Side-chain replacements in a minibinder against anti-CBASS protein Acb1

The binder covered an exposed strand edge and neighboring loops on Acb1, an anti-CBASS protein from an unclassified Caudoviricetes phage. All structures and outcomes below were computed, not measured.

Target sequence: MSKFTAALLSEDDCISGHITLCFCDAEKAGKFSTFAGKGVAHIVDVQYWERVDLTVLIVDCKLANERYEYYKSLGYTYDYEFIPHISLGKGDLTKENQHLKGDRIVVGSEYARIY

Starting binder, 87 residues: SLMMKLLELIKYFFPEYTVTKLELVKGDVDNVIVTMVDKEGKETIDIFGKAKDESLRDFYKRVVRKLAIVNGVPLKGLDKITNKKLN

Computed backbone of the complex, before any changes:
């Protein structure tokens, strides 16, 4: 069973990663358009998510919210509450990364993948 | 053609994958669709949108770079080779 995901990629030199916009079964993969522009993600928190063993940057990103709503309007689902974030890596890296709070990241060059 | 140059670049930077499909789909937003199969036989389909003010050459350069990022391929030297091939 194939999975569909779409994401905004970081364009930052120091913080690589992506903001996942949707993740669902790939039933509608041929009925969307990717966005080719850029936006700004503001880092509002650094959190350890124990259930998945990931340290994440919680971001405020208007583009991510708009693109999330776009995919949602087409019937693409997201199993959890949509909380825009960028994964830093496995384990609790919060102590090392608190200085990132308040920083801005350029994101864009939206990309979609079917697995 | 420019698409053939893109294919050659993808084969060069991603030799562990087999490209089974590479196409440009025209629409309100033009999209490149790249289908590859890895060594384990797993198929992926990657889809990238072109900006209207972006040249086709610049777009294909971005596709190569983004494929490298998504697949964990080092970026060292990538832009130089890509620019030389597509310019």
């Amino acid at each position: 069973m194939s999975k569909f995901t779409a994401a905004l990629l970081s364009e930052d030199d120091c913080i690589s990663g992506h903001i996942t916009l949707c993740f669902c079964d790939a039933e509608k993969a041929g009925k969307f358009s990717t966005f080719a522009g850029k936006g700004v993600a503001h880092i509002v928190d650094v959190q350890y998510w124990e259930r998945v063993d990931l340290t994440v940057l919680i971001v405020d990103c208007k583009l991510a919210n708009e693109r999330y709503e776009y995919y949602k309007s087409l019937g693409y689902t997201y199993d959890y509450e949509f909380i825009p974030h960028i994964s830093l890596g496995k384990g609790d890296l919060t102590k090392e990364n608190q200085h990132l709070k308040g920083d801005r990241i350029v994101v864009g060059s939206e990309y979609a993948r079917i697995y | 053609s420019l698409m053939m140059k893109l294919l050659e670049l993808i084969k060069y930077f991603f030799p562990e994958y087999t490209v089974t499909k590479l196409e440009l789909v025209k629409g309100d937003v033009d999209n490149v669709i790249v289908t590859m199969v890895d060594k384990e036989g797993k198929e992926t389909i990657d889809i990238f949108g072109k900006a209207k003010d972006e040249s086709l050459r610049d777009f294909y350069k971005r596709v190569v770079r983004k494929l490298a990022i998504v697949n964990g391929v080092p970026l060292k030297g990538l832009d130089k080779i890509t620019n030389k091939k597509l310019n």

Binder strand 3 paired with the target edge through backbone hydrogen bonds from I45 and I47 to target I114 and A112. Binder helix 2 lay against target L9, Y111 and R113. Each design was built on and compared with the best so far, called the working design.

1. Binder D46, which formed a salt bridge with target R113, was lengthened by replacing D with E. Predicted affinity was maintained, and the starting design was kept. E46 preserved the bridge and lay against R113, suggesting that the charge pair tolerated an extra methylene.

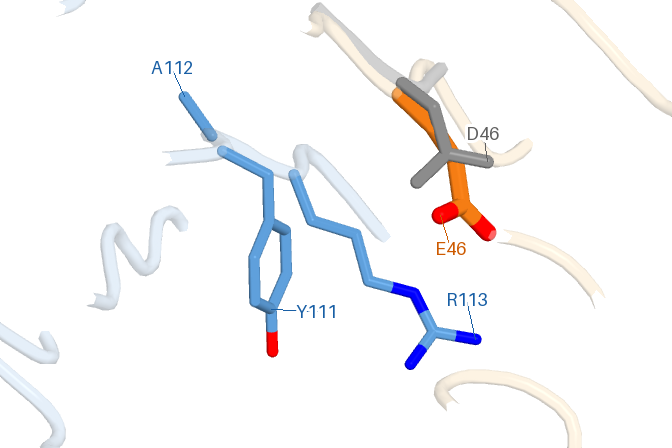
D to E at position 46 is shown with the old side chain gray, the new one orange, and target Y111, A112 and R113 blue. Only one of the repeated predictions is pictured each time, with dashes for its possible hydrogen bonds; some don't hold up in repeat predictions, and the text doesn't count them.

2. V to L at position 32 altered a strand 2 residue with no persistent target contact. With leucine present, modelled binding appeared enhanced, and this became the working design. L32 also stayed off the target, but binder D46 and G49 gained hydrogen bonds to target Y111 and E110, while binder K66 lost its salt bridge to target E11. Altered packing within the binder may have reseated strand 3.

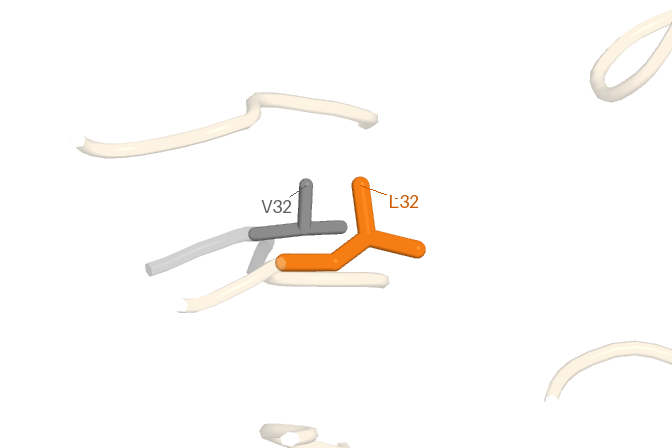
V to L at position 32 is shown, with no target residue close enough to draw.

3. F to L at position 48 removed a strand 3 ring that rested on target Y111. The prediction flagged affinity as down, so F48 stayed. Leucine only grazed target T34 and Y111, and the hydrogen bonds to target Y111 and E110 disappeared. In this setting, the smaller side chain probably reached the tyrosine poorly.

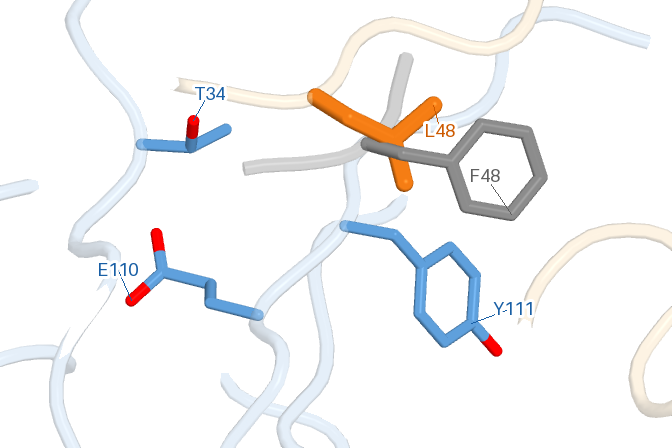
F to L at position 48 is shown with target T34, E110 and Y111.

4. V to L at position 70 enlarged a helix 2 residue touching target R113. The computed verdict was an impaired binder, and V70 was kept. Leucine reached target Y111 as well, but binder D46 lost its hold on that ring and G49 its bond to target E110. The added bulk may have displaced these contacts.

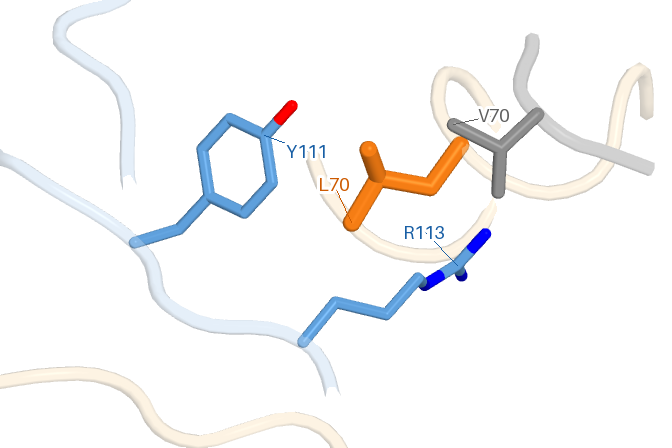
V to L at position 70 is shown with target Y111 and R113.

5. D to A at position 46 deleted the carboxylate that engaged target R113 and Y111. This counted as a large loss for predicted binding and was discarded. No reliable placement of the binder emerged. Since glutamate had been tolerated, the missing charge was a likely cause.

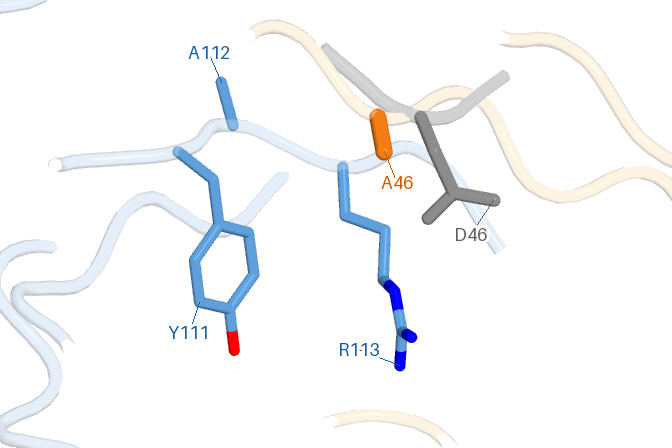
D to A at position 46 is shown with target Y111, A112 and R113.

6. V to A at position 29 and K to A at position 66 trimmed a loop residue touching target T34 and a helix residue touching target L9 and Y111. Predicted affinity increased, and both were carried forward. A29 made no lasting contact, A66 only brushed L9, and the binder's G49 backbone regained a hydrogen bond to T34. Reduced crowding was plausible, but neither replacement was tested alone.

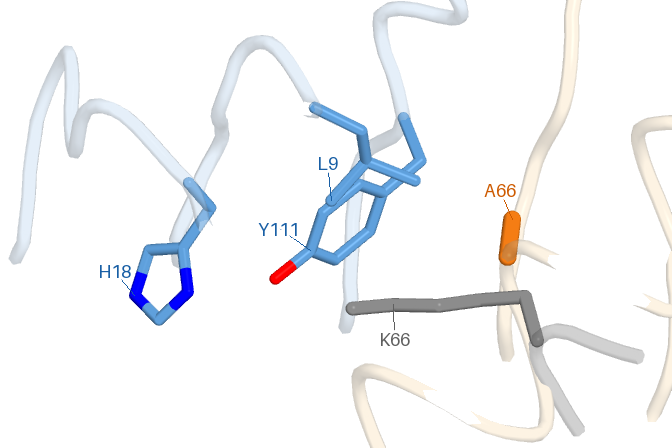
K to A at position 66 is shown with target L9, H18 and Y111.

7. I to Y at position 45 and F to Y at position 48 changed strand residues that respectively paired with target I114 and leaned on target Y111. In their presence, modelled binding appeared greatly diminished, and neither was kept. Both interactions persisted, and Y45 added packing against I114, so the contacts did not explain the loss.

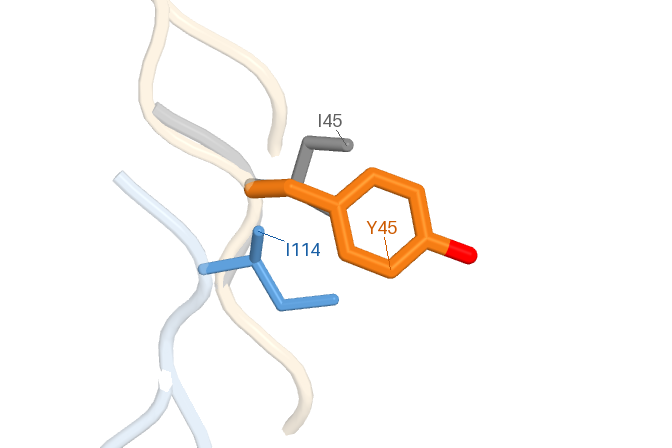
I to Y at position 45 is shown with target I114.

8. T to N at position 44 replaced a strand 3 residue lying against target Y115. Computed affinity registered as lower, and T44 stayed. Asparagine touched target R113 instead. The branched threonine, which generally favors strands, may have supported this segment better.

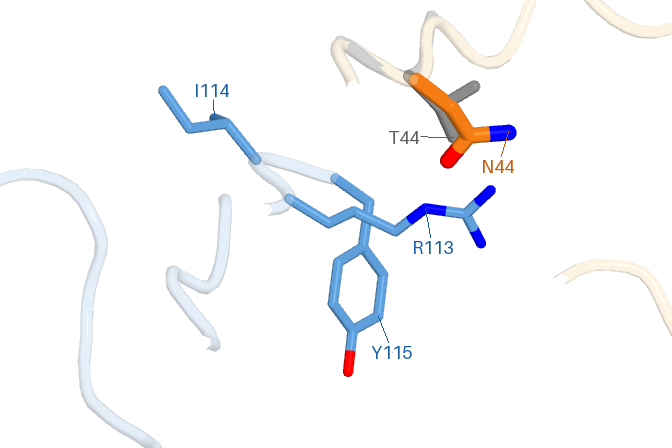
T to N at position 44 is shown with target R113, I114 and Y115.

9. D to Y at position 46 removed the charge partner of target R113, while R to Y at position 62 changed a helix residue skimming target A36 and S109. The variant was predicted to be a poorer binder and was dropped. Y62 met target L9 and hydrogen-bonded to the S109 backbone. Y46 still touched R113, but the salt bridge and binder N71's bond to that arginine vanished, possibly outweighing the gains.

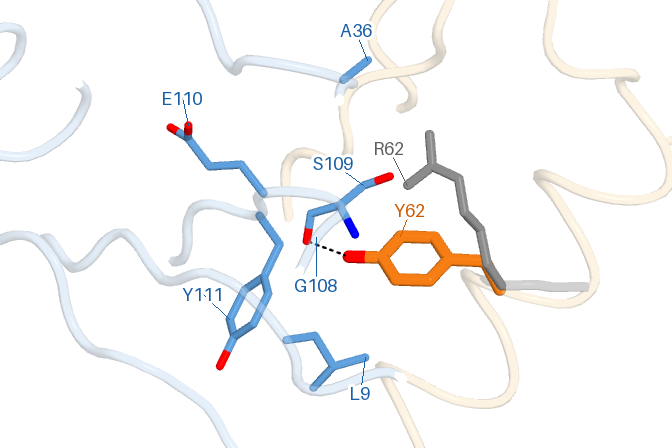
R to Y at position 62 is shown with target residues including L9, A36 and S109.

10. G to M at position 49 was combined with I to R at position 69. The glycine backbone had bonded to target T34, and the isoleucine had lightly touched target L9, S10 and G17. The pair was a major setback for predicted binding and was rejected. No dependable complex was obtained. Methionine may have crowded the target loop, though arginine could also have been responsible.

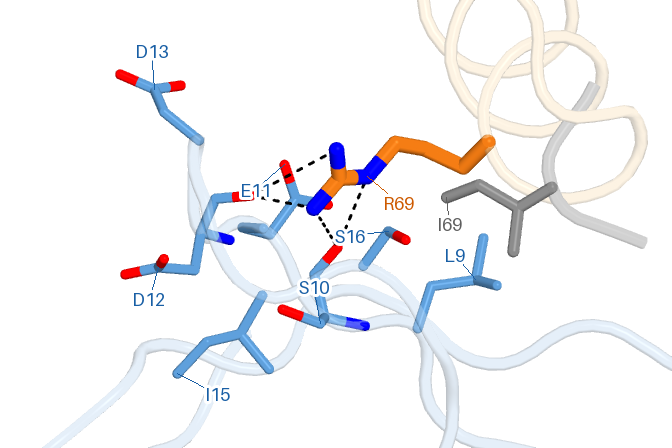
I to R at position 69 is shown with target residues including L9, S10, E11 and D12.

11. G to T at position 49 added a side chain beside target T34, and R to K at position 62 shortened one that grazed target A36 and S109. Predicted affinity decreased, leaving the working design unchanged. T49 and K62 formed hydrogen bonds to T34 and S109, respectively. These contacts did not account for the decline, which may have reflected a need for glycine's small size or flexibility.

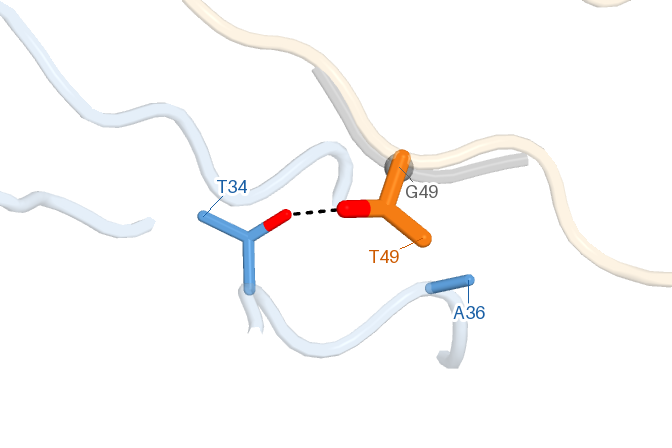
G to T at position 49 is shown with target T34 and A36.

12. I to Y at position 69 revisited the helix residue in glancing contact with target L9, S10 and G17. With tyrosine present, modelled binding appeared stronger, and Y69 was adopted. It settled against target L9, G17 and H18 and hydrogen-bonded to the histidine's backbone and side chain. A long ring with a polar tip apparently suited this partly nonpolar patch.

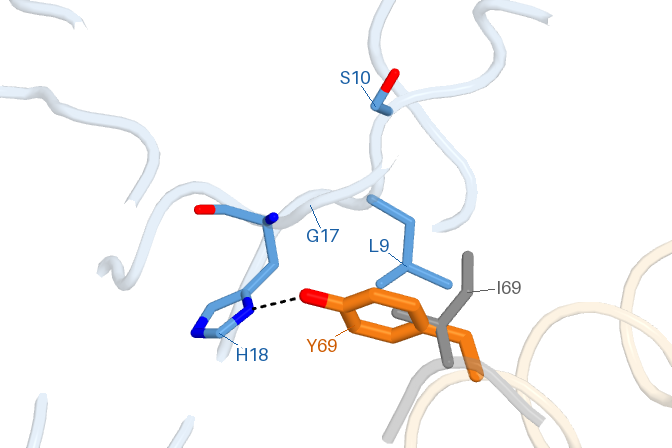
I to Y at position 69 is shown with target L9, S10, G17 and H18.

13. V to L at position 70 was repeated, with valine now touching both target Y111 and R113. The prediction flagged affinity as up, and L70 was retained. Leucine kept both partners, while binder N71 lost its hydrogen bond to R113, so the contacts offered no clear explanation. The reversal from design 4 suggested that intervening replacements, perhaps nearby A66 or Y69, had helped accommodate leucine.

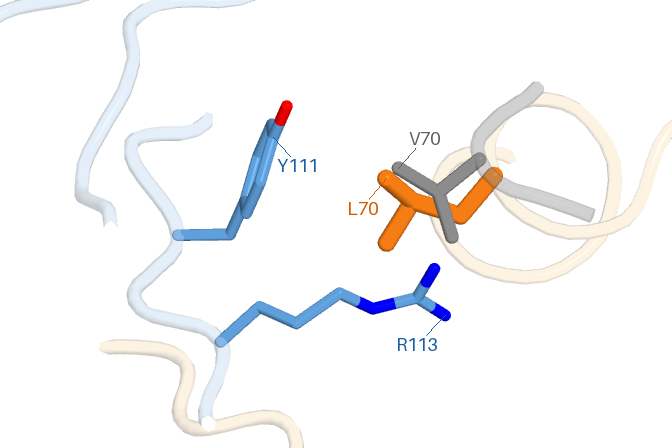
V to L at position 70 is shown beside target Y111 and R113.

14. F to L at position 48, against target Y111, was paired with N to Y at position 71, at the fringe of target R113. The computed verdict was an improved binder, and both entered the working design. Unlike in design 3, L48 sat against Y111. Y71 remained peripheral, and binder R62 gained a hydrogen bond to target S109. The altered helix may have helped leucine fit, but the two contributions could not be separated.

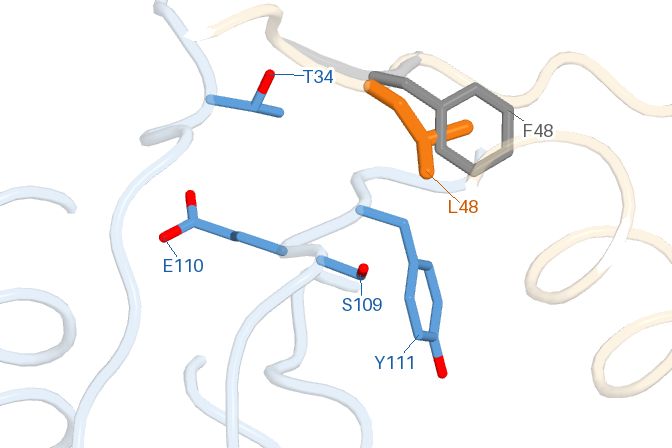
F to L at position 48 is shown with target T34, S109, E110 and Y111.

15. E to L at position 43 and L to A at position 48 changed one strand residue brushing target I114 and Y115 and another resting on target Y111. This amounted to a large loss in expected binding, and both were discarded. L43 met target R113, while A48 left Y111 for target T34, F35 and A36. The strand appeared to have slipped, possibly for lack of a bulky anchor at position 48.

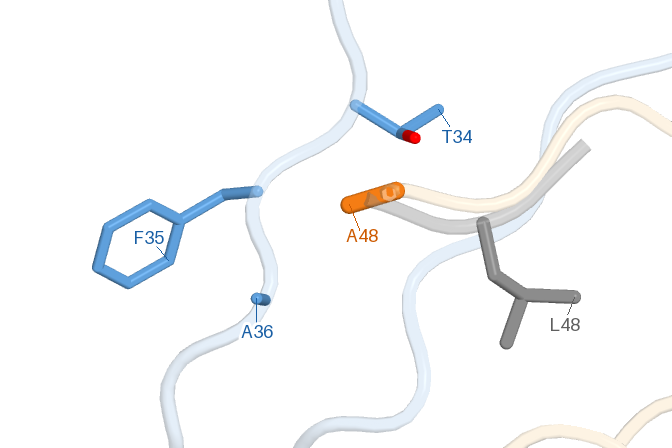
L to A at position 48 is shown with target T34, F35 and A36, with the old binder superimposed on the new pose.

16. N to D at position 31 put a charge on a strand 2 residue that hydrogen-bonded to target S33 and T34. The replacement was judged neutral for predicted binding, and N31 stayed. Aspartate kept a bond to T34 but lost those to S33 and the T34 backbone, suggesting that they contributed little.

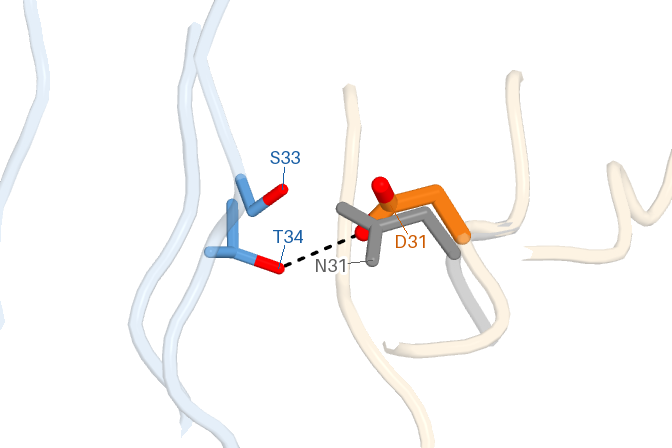
N to D at position 31 is shown with target S33 and T34.

Design 14 was the best overall, with a confidently modelled interface and far better predicted binding than the start. It carried the new residues A29, L32, L48, A66, Y69, L70 and Y71.

Final binder: SLMMKLLELIKYFFPEYTVTKLELVKGDADNLIVTMVDKEGKETIDILGKAKDESLRDFYKRVVRALAYLYGVPLKGLDKITNKKLN

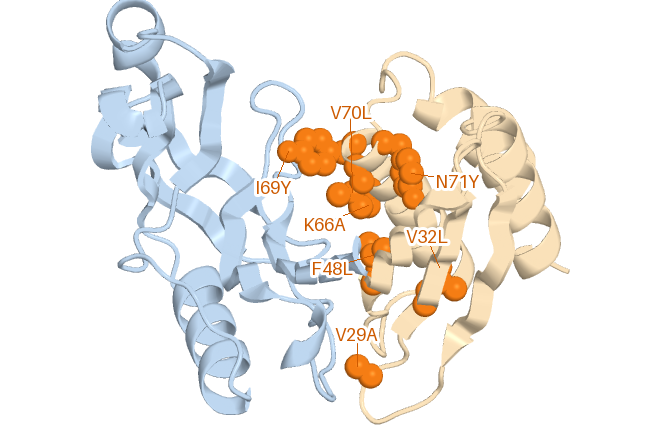
The final complex is shown with the target pale blue, the binder pale orange, and side chains differing from the start as orange spheres.

The predictions favored a binder strand paired with the target edge through I45 and I47, with nonpolar I47 also covering target F32. Along that strand, they preferred threonine at 44, an acid at 46 facing target R113, a sizeable nonpolar residue at 48 on target Y111, and glycine at 49 beside target T34. Either asparagine or aspartate served at binder position 31. On the helix, they favored tyrosine at 69 reaching target H18 and a nonpolar residue at 70, although leucine at 48 or 70 depended on the surrounding sequence. They argued against removing the acid at 46 and, from paired replacements only, against enlarging G49, arginine at 69, alanine at 48, or tyrosines at both 45 and 48.